# Fitting a nanobody to the strands and loops of YmaF

One phenylalanine stands out on our target, a YmaF family protein from Heliobacterium mobile: it sits on a strand, met by aromatic rings from the starting nanobody's framework. Every structure and outcome here reflects a model's prediction, with nothing measured at the bench.

Target sequence: MSMLHTHRFSFLTNRAKNHRHRMSGFTTYKADVPGHRHVFFGSTTLSLDHVHFFTNVTGPPVRVRGGEHFHRMRGRTSFILGHSHAYNGRSQLDRDLPTIR

Starting nanobody: QVQLQESGGGLVQAGGSLRLSCAASGSIDSSYNAGWYRQAPGKEREFVAAIFGKDETTYADSVKGRFTISRDNAKNTVYLQMNSLKPEDTAVYYCAVADITRGGAAYWGQGTQVTVSS

Modelled complex:
């Protein structure tokens, strides 16, 4: 229970107002227990001279062969300049980054 | 649309305590994931604490054991109790929520300044 892990993520939002933004970063750290979820937050990349902010909680772990897992990341960005962007991405696998206690 | 208003910031001596409040113009009960974030001058915004699901909480390592996030659904308010404050906690603190029932729509507050003097 003392080993904590994080996930890297990088993916595009859906198109809105004829443009997209990239969301990237690292989730918060959590122990790899059944049903765990991470918090993710940040600002998108600059597109058409603006950014959006995001904050949410991942889905539960989705296990793959070999015992690694990822999390689905779904939501909408903040509403800025008359619009927001939906996103439906996923994290990278948990074995891409070192654990901490 | 949900509007968030932080309050409770201010100047405090090291070792002291503050309680931040984030009042929402609408319901922010268990249908919202809520959190606190902070940003010091010249640094990127960083995670502090979150409350989600049926009052599941998580904290940044730097504040664990000193800060407590909670919410009062009847008052549509999220709190951050900050104890044993250190100068390194000096930052603008932001409340943010994600509305689970509306596709995870994110709302951010304007921020409240916390300054911890030695």

That residue is target Phe41, and the rings belong to binder Tyr37 and Phe47. Residues are the binder's unless marked as the target's, and numbering is sequential rather than by antibody convention. Each trial mutates the baseline, the best design so far, within its binding loops, CDR1 to CDR3.

## CDR3 and its neighbouring loops

Q: Trial 1 makes Val97Asn/Gly103Leu/Gly104Met/Ala106Asn in CDR3. Val97 has no steady partner, the glycines graze target Arg76, and Ala106 skims target Phe53 to Thr55 and Arg76 to Phe79. What happens?

A: Computed binding goes down sharply, and no reliable pose emerges. Larger side chains may crowd this stretch, though no single mutation can be blamed.

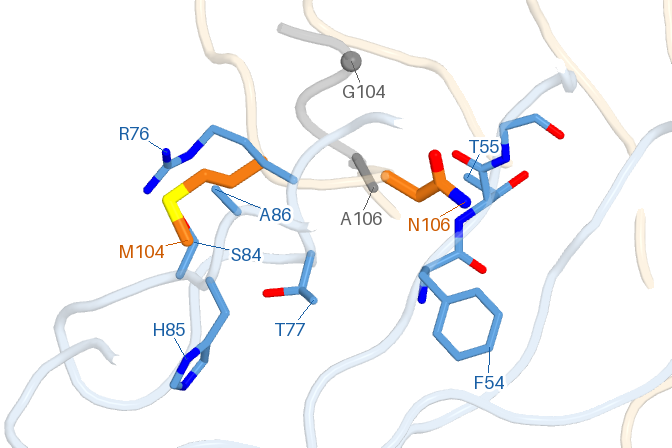
Ala106Asn/Gly104Met on the baseline pose near target Thr55 and Arg76, with old side chains gray, new ones orange and target residues blue. These views use one predicted model apiece and draw its polar contacts as dashes; a bond that most other predictions lack is treated as absent in the text.

Q: Glu56 in CDR2 forms a salt bridge with target Lys30, while Ala106 brushes target Thr77. How does trial 2, Glu56Tyr/Ala106Ser, fare?

A: It is predicted to weaken binding greatly, leaving the placement uncertain. Losing the charge pair is a plausible cause, but the serine may also contribute.

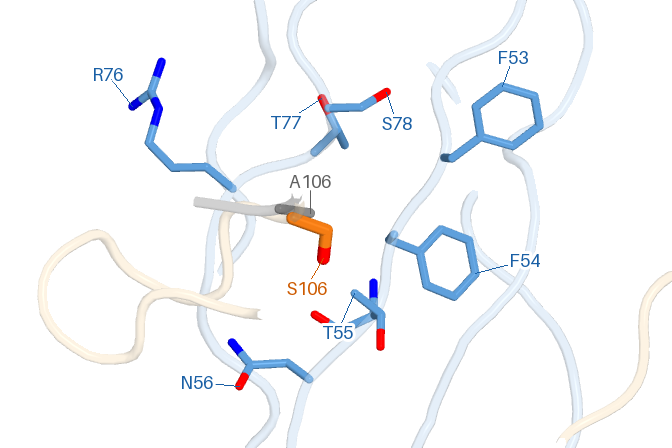
Ala106Ser on the baseline pose beside target Phe54, Thr55 and Thr77.

Q: Trial 3 is Thr58Tyr/Gly104Glu. Thr58 in CDR2 lightly touches target Lys30 and Val39, and Gly104 lies by target Arg76. What do you expect?

A: Predicted affinity falls steeply, with no dependable pose. Glutamate near arginine does not guarantee a salt bridge, and the tyrosine may lack room.

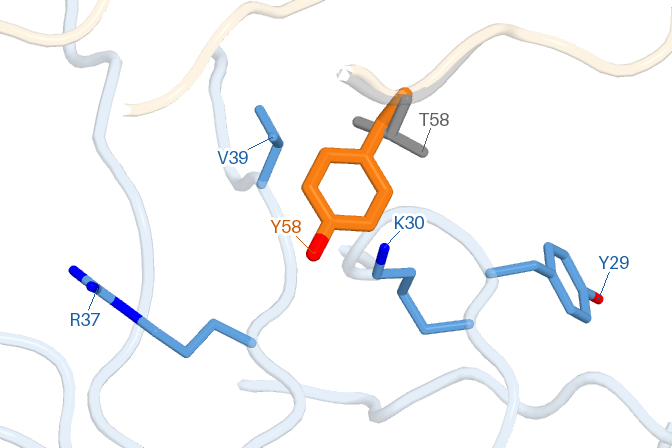
Thr58Tyr on the baseline pose near target Lys30 and Val39.

Q: Phe52 in CDR2 rests on target Val57, Arg102 has no lasting contact, and Gly103 and Ala106 skim target Arg76. What about trial 4, Phe52Leu/Arg102Pro/Gly103Pro/Ala106Val?

A: The set is predicted to be strongly deleterious. No convincing complex forms, perhaps because consecutive prolines restrict the shapes CDR3 can take.

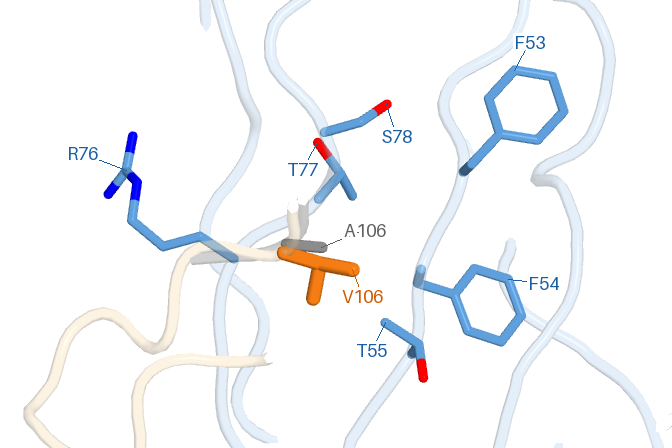
Ala106Val on the baseline pose near target Phe54 and Thr77.

Q: Trial 5 brings in CDR1 with Asn33Ser/Thr58Val. Asn33 sits against target Val57, and Thr58 grazes target Lys30. Which way does binding move?

A: Computed binding goes far down, and the pose is unresolved. Serine shortens one side chain and valine removes the other's hydroxyl, so either reach or polarity could matter.

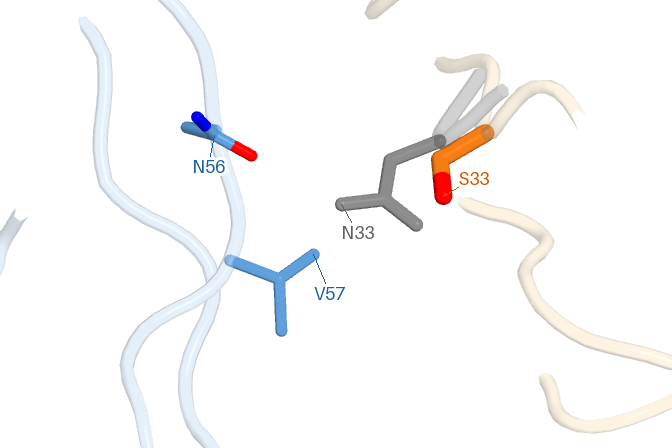
Asn33Ser on the baseline pose beside target Asn56 and Val57.

Q: Ala50 and Thr58 brush target Val39, Arg102 lacks a regular partner, and Ala105 grazes target Arg76. What follows from trial 6, Ala50Glu/Thr58Leu/Arg102Met/Ala105Thr?

A: It is expected to reduce affinity greatly, and no trustworthy pose appears. One possible cost is burying glutamate's charge beside the target's nonpolar valine.

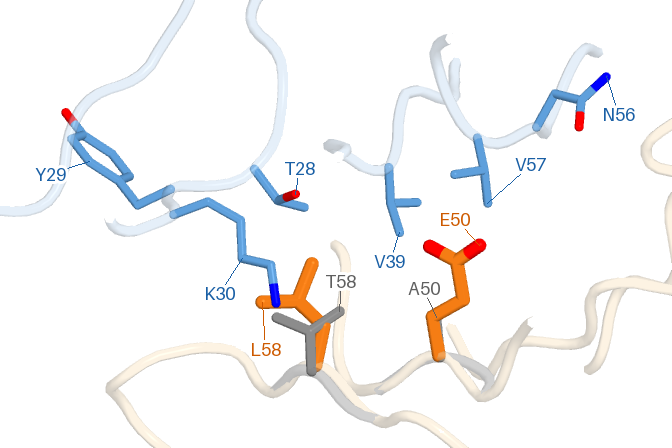
Ala50Glu/Thr58Leu on the baseline pose near target Lys30 and Val39.

Q: Trial 7 combines Phe52Pro/Glu56Val/Gly103Ile/Gly104Thr. Phe52 meets target Val57, Glu56 pairs with target Lys30, and both glycines skim target Arg76. What is the result?

A: Predicted affinity falls a long way, with no clear docking position. Giving up a ring, a charge and flexible glycines together may be too disruptive.

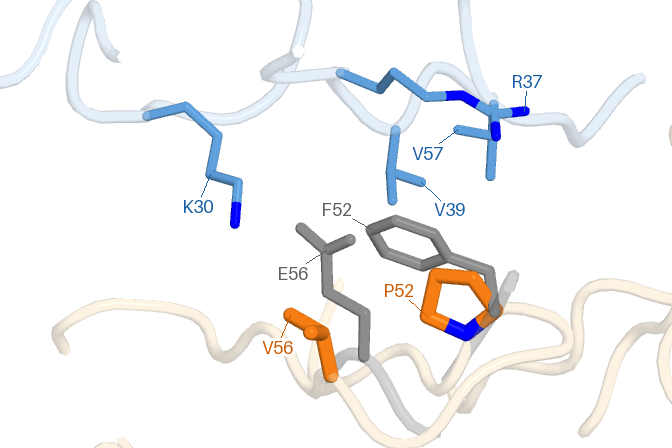
Phe52Pro/Glu56Val on the baseline pose near target Lys30 and Val57.

Q: Ala96 and Ala106 just reach target Thr55, while Val97 and Arg102 hold no steady contact. What does trial 8, Ala96Phe/Val97Ile/Arg102Leu/Ala106Gly, do?

A: It is predicted to weaken binding severely, so the starting design remains the baseline. The pose is uncertain; the ring may crowd the base of CDR3, or glycine may loosen the loop.

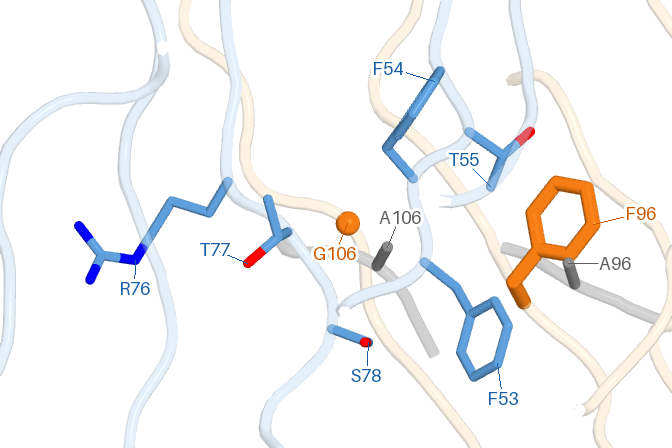
Ala106Gly/Ala96Phe near target Phe53, Thr55 and Thr77.

## Around target Val39, Val57 and Phe79

Q: Trial 9 is Asn33Leu/Ala105Pro. Asn33 lies against target Val57, and Ala105 only brushes target Arg76. What would you guess?

A: Computed binding goes up, and both mutations enter the baseline. Leu33 contacts target Val39, Thr55, Asn56 and Val57, while Pro105 rests on target Phe79. Leucine probably suits the nonpolar valines, and proline rings often sit well on aromatics, but the credit cannot be divided.

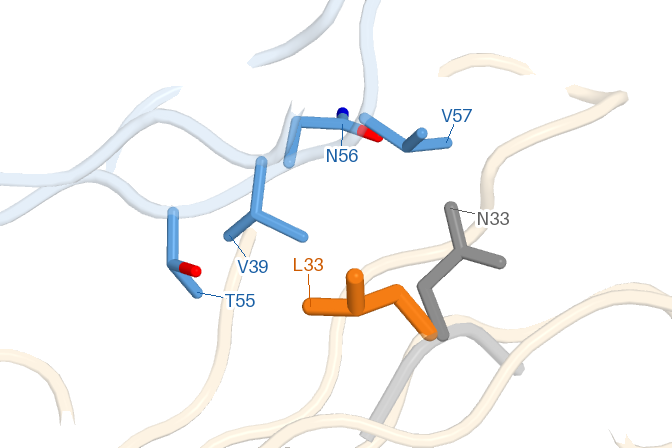
Asn33Leu among target Val39, Thr55, Asn56 and Val57.

Q: Leu33 now spans those target valines, and Ala98 sits against target Thr55 and Asn56. How does trial 10, Leu33Tyr/Ala98Pro, compare?

A: The pair is predicted to be highly deleterious and yields no reliable pose. Tyrosine may be too large here, and proline could distort CDR3.

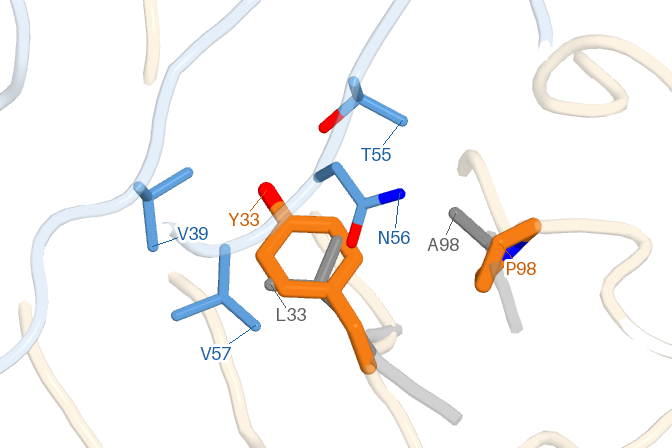
Leu33Tyr/Ala98Pro on the baseline pose near target Val39, Thr55 and Asn56.

Q: Phe52 leans on target Val57, while Lys54 in CDR2 has no consistent partner. What comes of trial 11, Phe52Tyr/Lys54Val?

A: The change is predicted to be roughly neutral and is not kept. Tyr52 retains target Val57 and adds target Val39, Val54 finds no partner, and Leu33 loses target Thr55. Gain and loss may cancel.

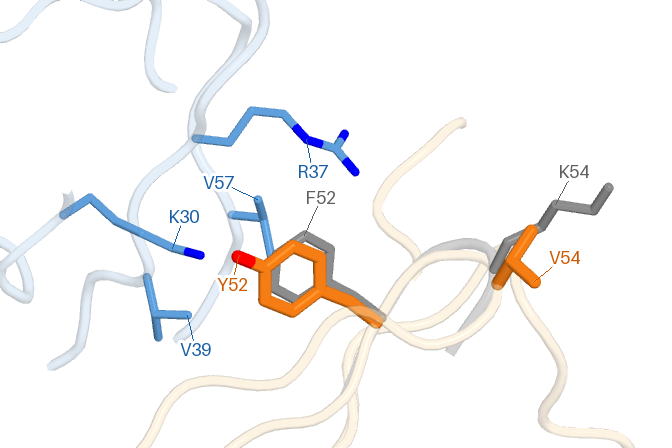
Phe52Tyr/Lys54Val with target Arg37, Val39 and Val57.

## CDR3 beside target Arg76 and Thr77

Q: In this baseline, Ala106 makes backbone-to-backbone hydrogen bonds with target Arg76 and Thr77, and Gly103 grazes target Gly75 and Arg76. What about trial 12, Gly103Ile/Ala106Gly?

A: Predicted affinity falls sharply. The binder shifts, neither new residue holds a contact, and Phe47, Ala98 and Pro105 lose target Val39, Thr55 and Phe79, respectively. Glycine can make the same backbone bonds, so their loss suggests an altered loop shape.

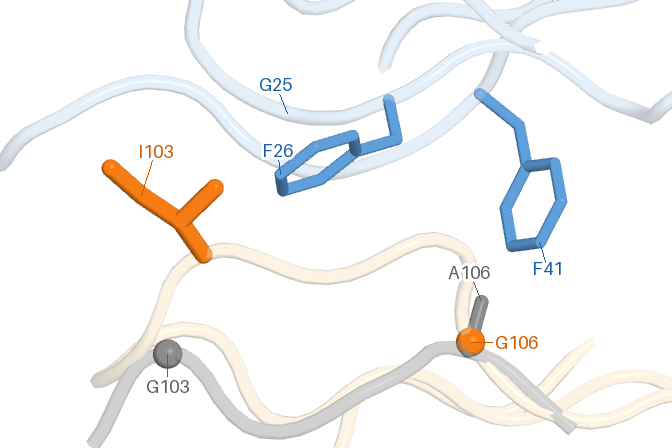
Ala106Gly/Gly103Ile with target Gly25, Phe26 and Phe41, the baseline overlaid on the variant's pose.

Q: Trial 13 makes Gly103Asn/Pro105Lys, where Gly103 skims target Arg76 and Pro105 lies on target Phe79. Which way does it go?

A: It is expected to reduce affinity substantially, and the placement becomes unclear. Lysine lacks proline's rigid ring and might also be repelled by target Arg76.

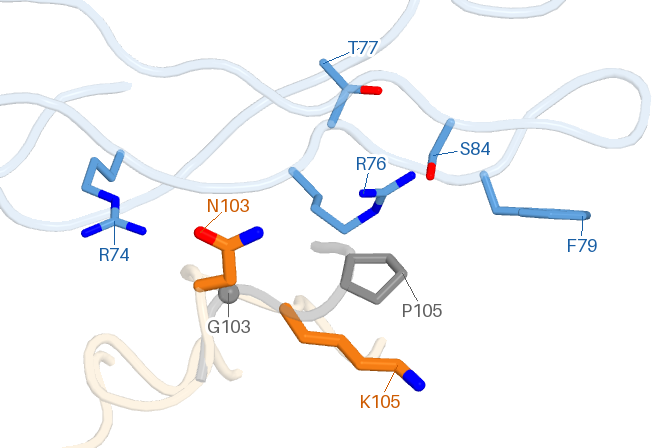
Gly103Asn/Pro105Lys near target Arg76, Phe79 and Ser84.

Q: Ala96 brushes target Thr55, Gly103 and Gly104 brush target Arg76, and Pro105 meets target Phe79. What happens in trial 14, Ala96Lys/Gly103Val/Gly104Glu/Pro105Tyr?

A: Computed binding goes down steeply, without a credible pose. Replacing the whole glycine-glycine-proline stretch may undo a turn that fits the target.

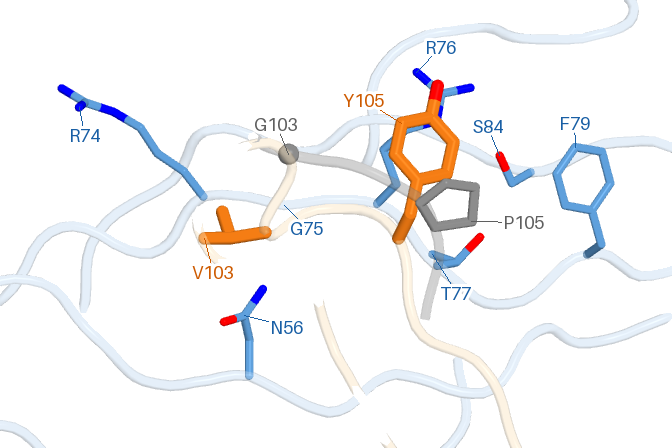
Gly103Val/Pro105Tyr on the baseline pose near target Arg76 and Phe79.

## The loops across the strand face

Q: Thr58 lightly touches target Lys30 and Val39, and Ile100 in CDR3 presses on target Val57. How does trial 15, Thr58Leu/Ile100Pro, turn out?

A: It is predicted to weaken binding greatly, with no settled pose. Proline may sacrifice isoleucine's hydrophobic contact, while leucine cannot hydrogen-bond through its side chain as threonine can.

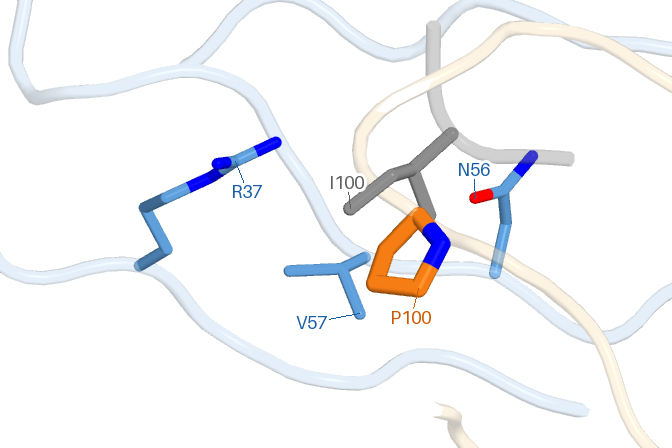
Ile100Pro near target Arg37, Asn56 and Val57.

Q: Trial 16 is Leu33Tyr/Ala96Leu/Gly103Leu/Gly104Leu. Leu33 covers target Val39 and Val57, Ala96 grazes target Thr55, and the glycines graze target Arg76. Your prediction?

A: These mutations are predicted to be strongly deleterious, and no dependable complex emerges. The added bulk probably has nowhere to fit.

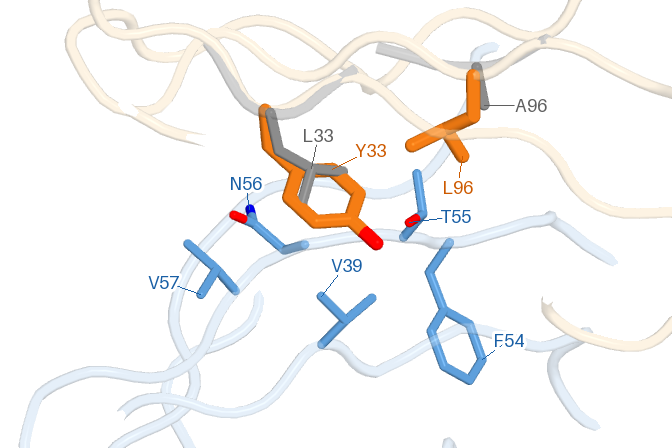
Leu33Tyr/Ala96Leu on the baseline pose near target Val39, Thr55 and Val57.

Q: Asp29 in CDR1 and Thr101 in CDR3 lack steady partners, Phe52 meets target Val57, and Gly104 skims target Arg76. What does trial 17, Asp29Asn/Phe52Tyr/Thr101Ser/Gly104Asn, do?

A: Predicted affinity rises, and all four mutations are carried forward. Tyr52 adds target Val39, and the unchanged Thr58 settles against target Thr28, Lys30 and Val39, although Leu33 loses target Thr55. The other mutated residues gain no contacts. Since Phe52Tyr also appeared in neutral trial 11, the contacts do not reveal which mutation is responsible.

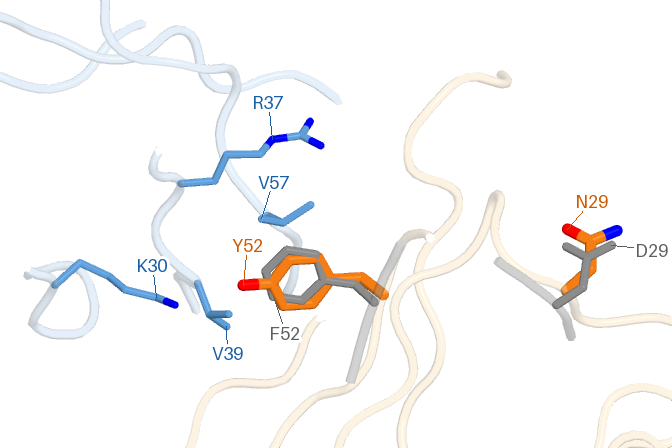
Phe52Tyr/Asp29Asn with target Lys30, Val39 and Val57.

Q: Leu33 and Ile100 share target Val57, and Gly103's backbone now hydrogen-bonds to target Arg76, which Asn104 brushes. What about trial 18, Leu33Tyr/Ile100Val/Gly103Ala/Asn104His?

A: Computed binding goes far down, and the binder docks differently. Tyr33 meets target Thr28, Val39 and Phe41; Val100 meets target Val39 and Asn56; Ala103 meets target Thr77 and Ser78; and His104's backbone bonds to target Thr55. These contacts apparently cannot make up for the earlier fit.

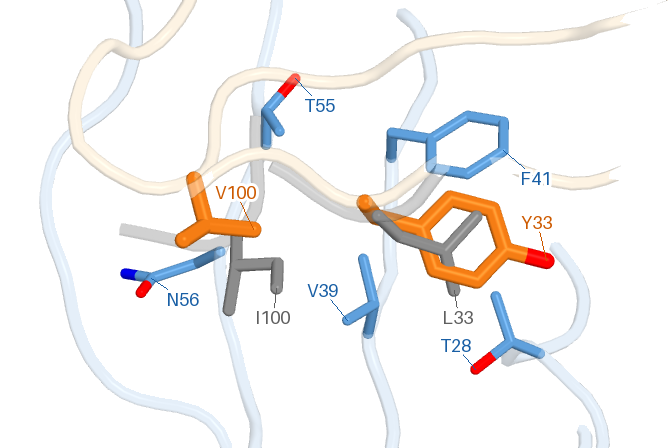
Leu33Tyr/Ile100Val with target Val39, Phe41 and Asn56, the baseline overlaid on the variant's pose.

## The whole interface

The best design comes from trial 17 and carries Asp29Asn/Asn33Leu/Phe52Tyr/Thr101Ser/Gly104Asn/Ala105Pro. Its predicted binding is far better than the starting nanobody's, with moderate confidence in the modelled interface.

Final sequence: QVQLQESGGGLVQAGGSLRLSCAASGSINSSYLAGWYRQAPGKEREFVAAIYGKDETTYADSVKGRFTISRDNAKNTVYLQMNSLKPEDTAVYYCAVADISRGNPAYWGQGTQVTVSS

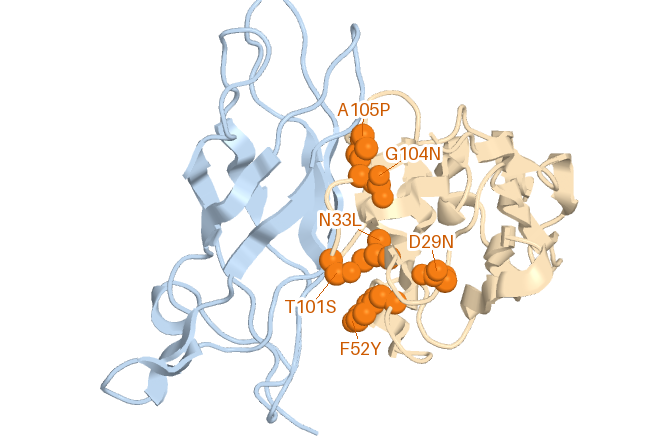
The final complex, with the target pale blue, the binder pale orange and side chains that differ from the start as orange spheres.

The predictions favor nonpolar and aromatic cover for the target's strands. Leu33, Tyr52 and Ile100 gather around target Val57, and small Ala98 fits against target Thr55 and Asn56. In the framework, which was never varied, Tyr37 and Phe47 cover target Phe41, and Trp108 meets target Phe53 and Thr55.

At the target's loops, they favor compact residues and hydrogen bonds. Polar Thr58 bonds to target Lys30, and Pro105's ring lies on target Phe79 and Ser84. The CDR3 backbone also contributes, with Asp99, Gly103 and Ala106 bonding to target Asn56, Arg76 and Thr77, respectively.

The predictions disfavor tyrosine at binder position 33, proline at 98 or 100, larger residues at 96, and replacing Thr58, Gly103, Pro105 or Ala106. Each of those changes came with other mutations, so treat them as cautions rather than isolated effects.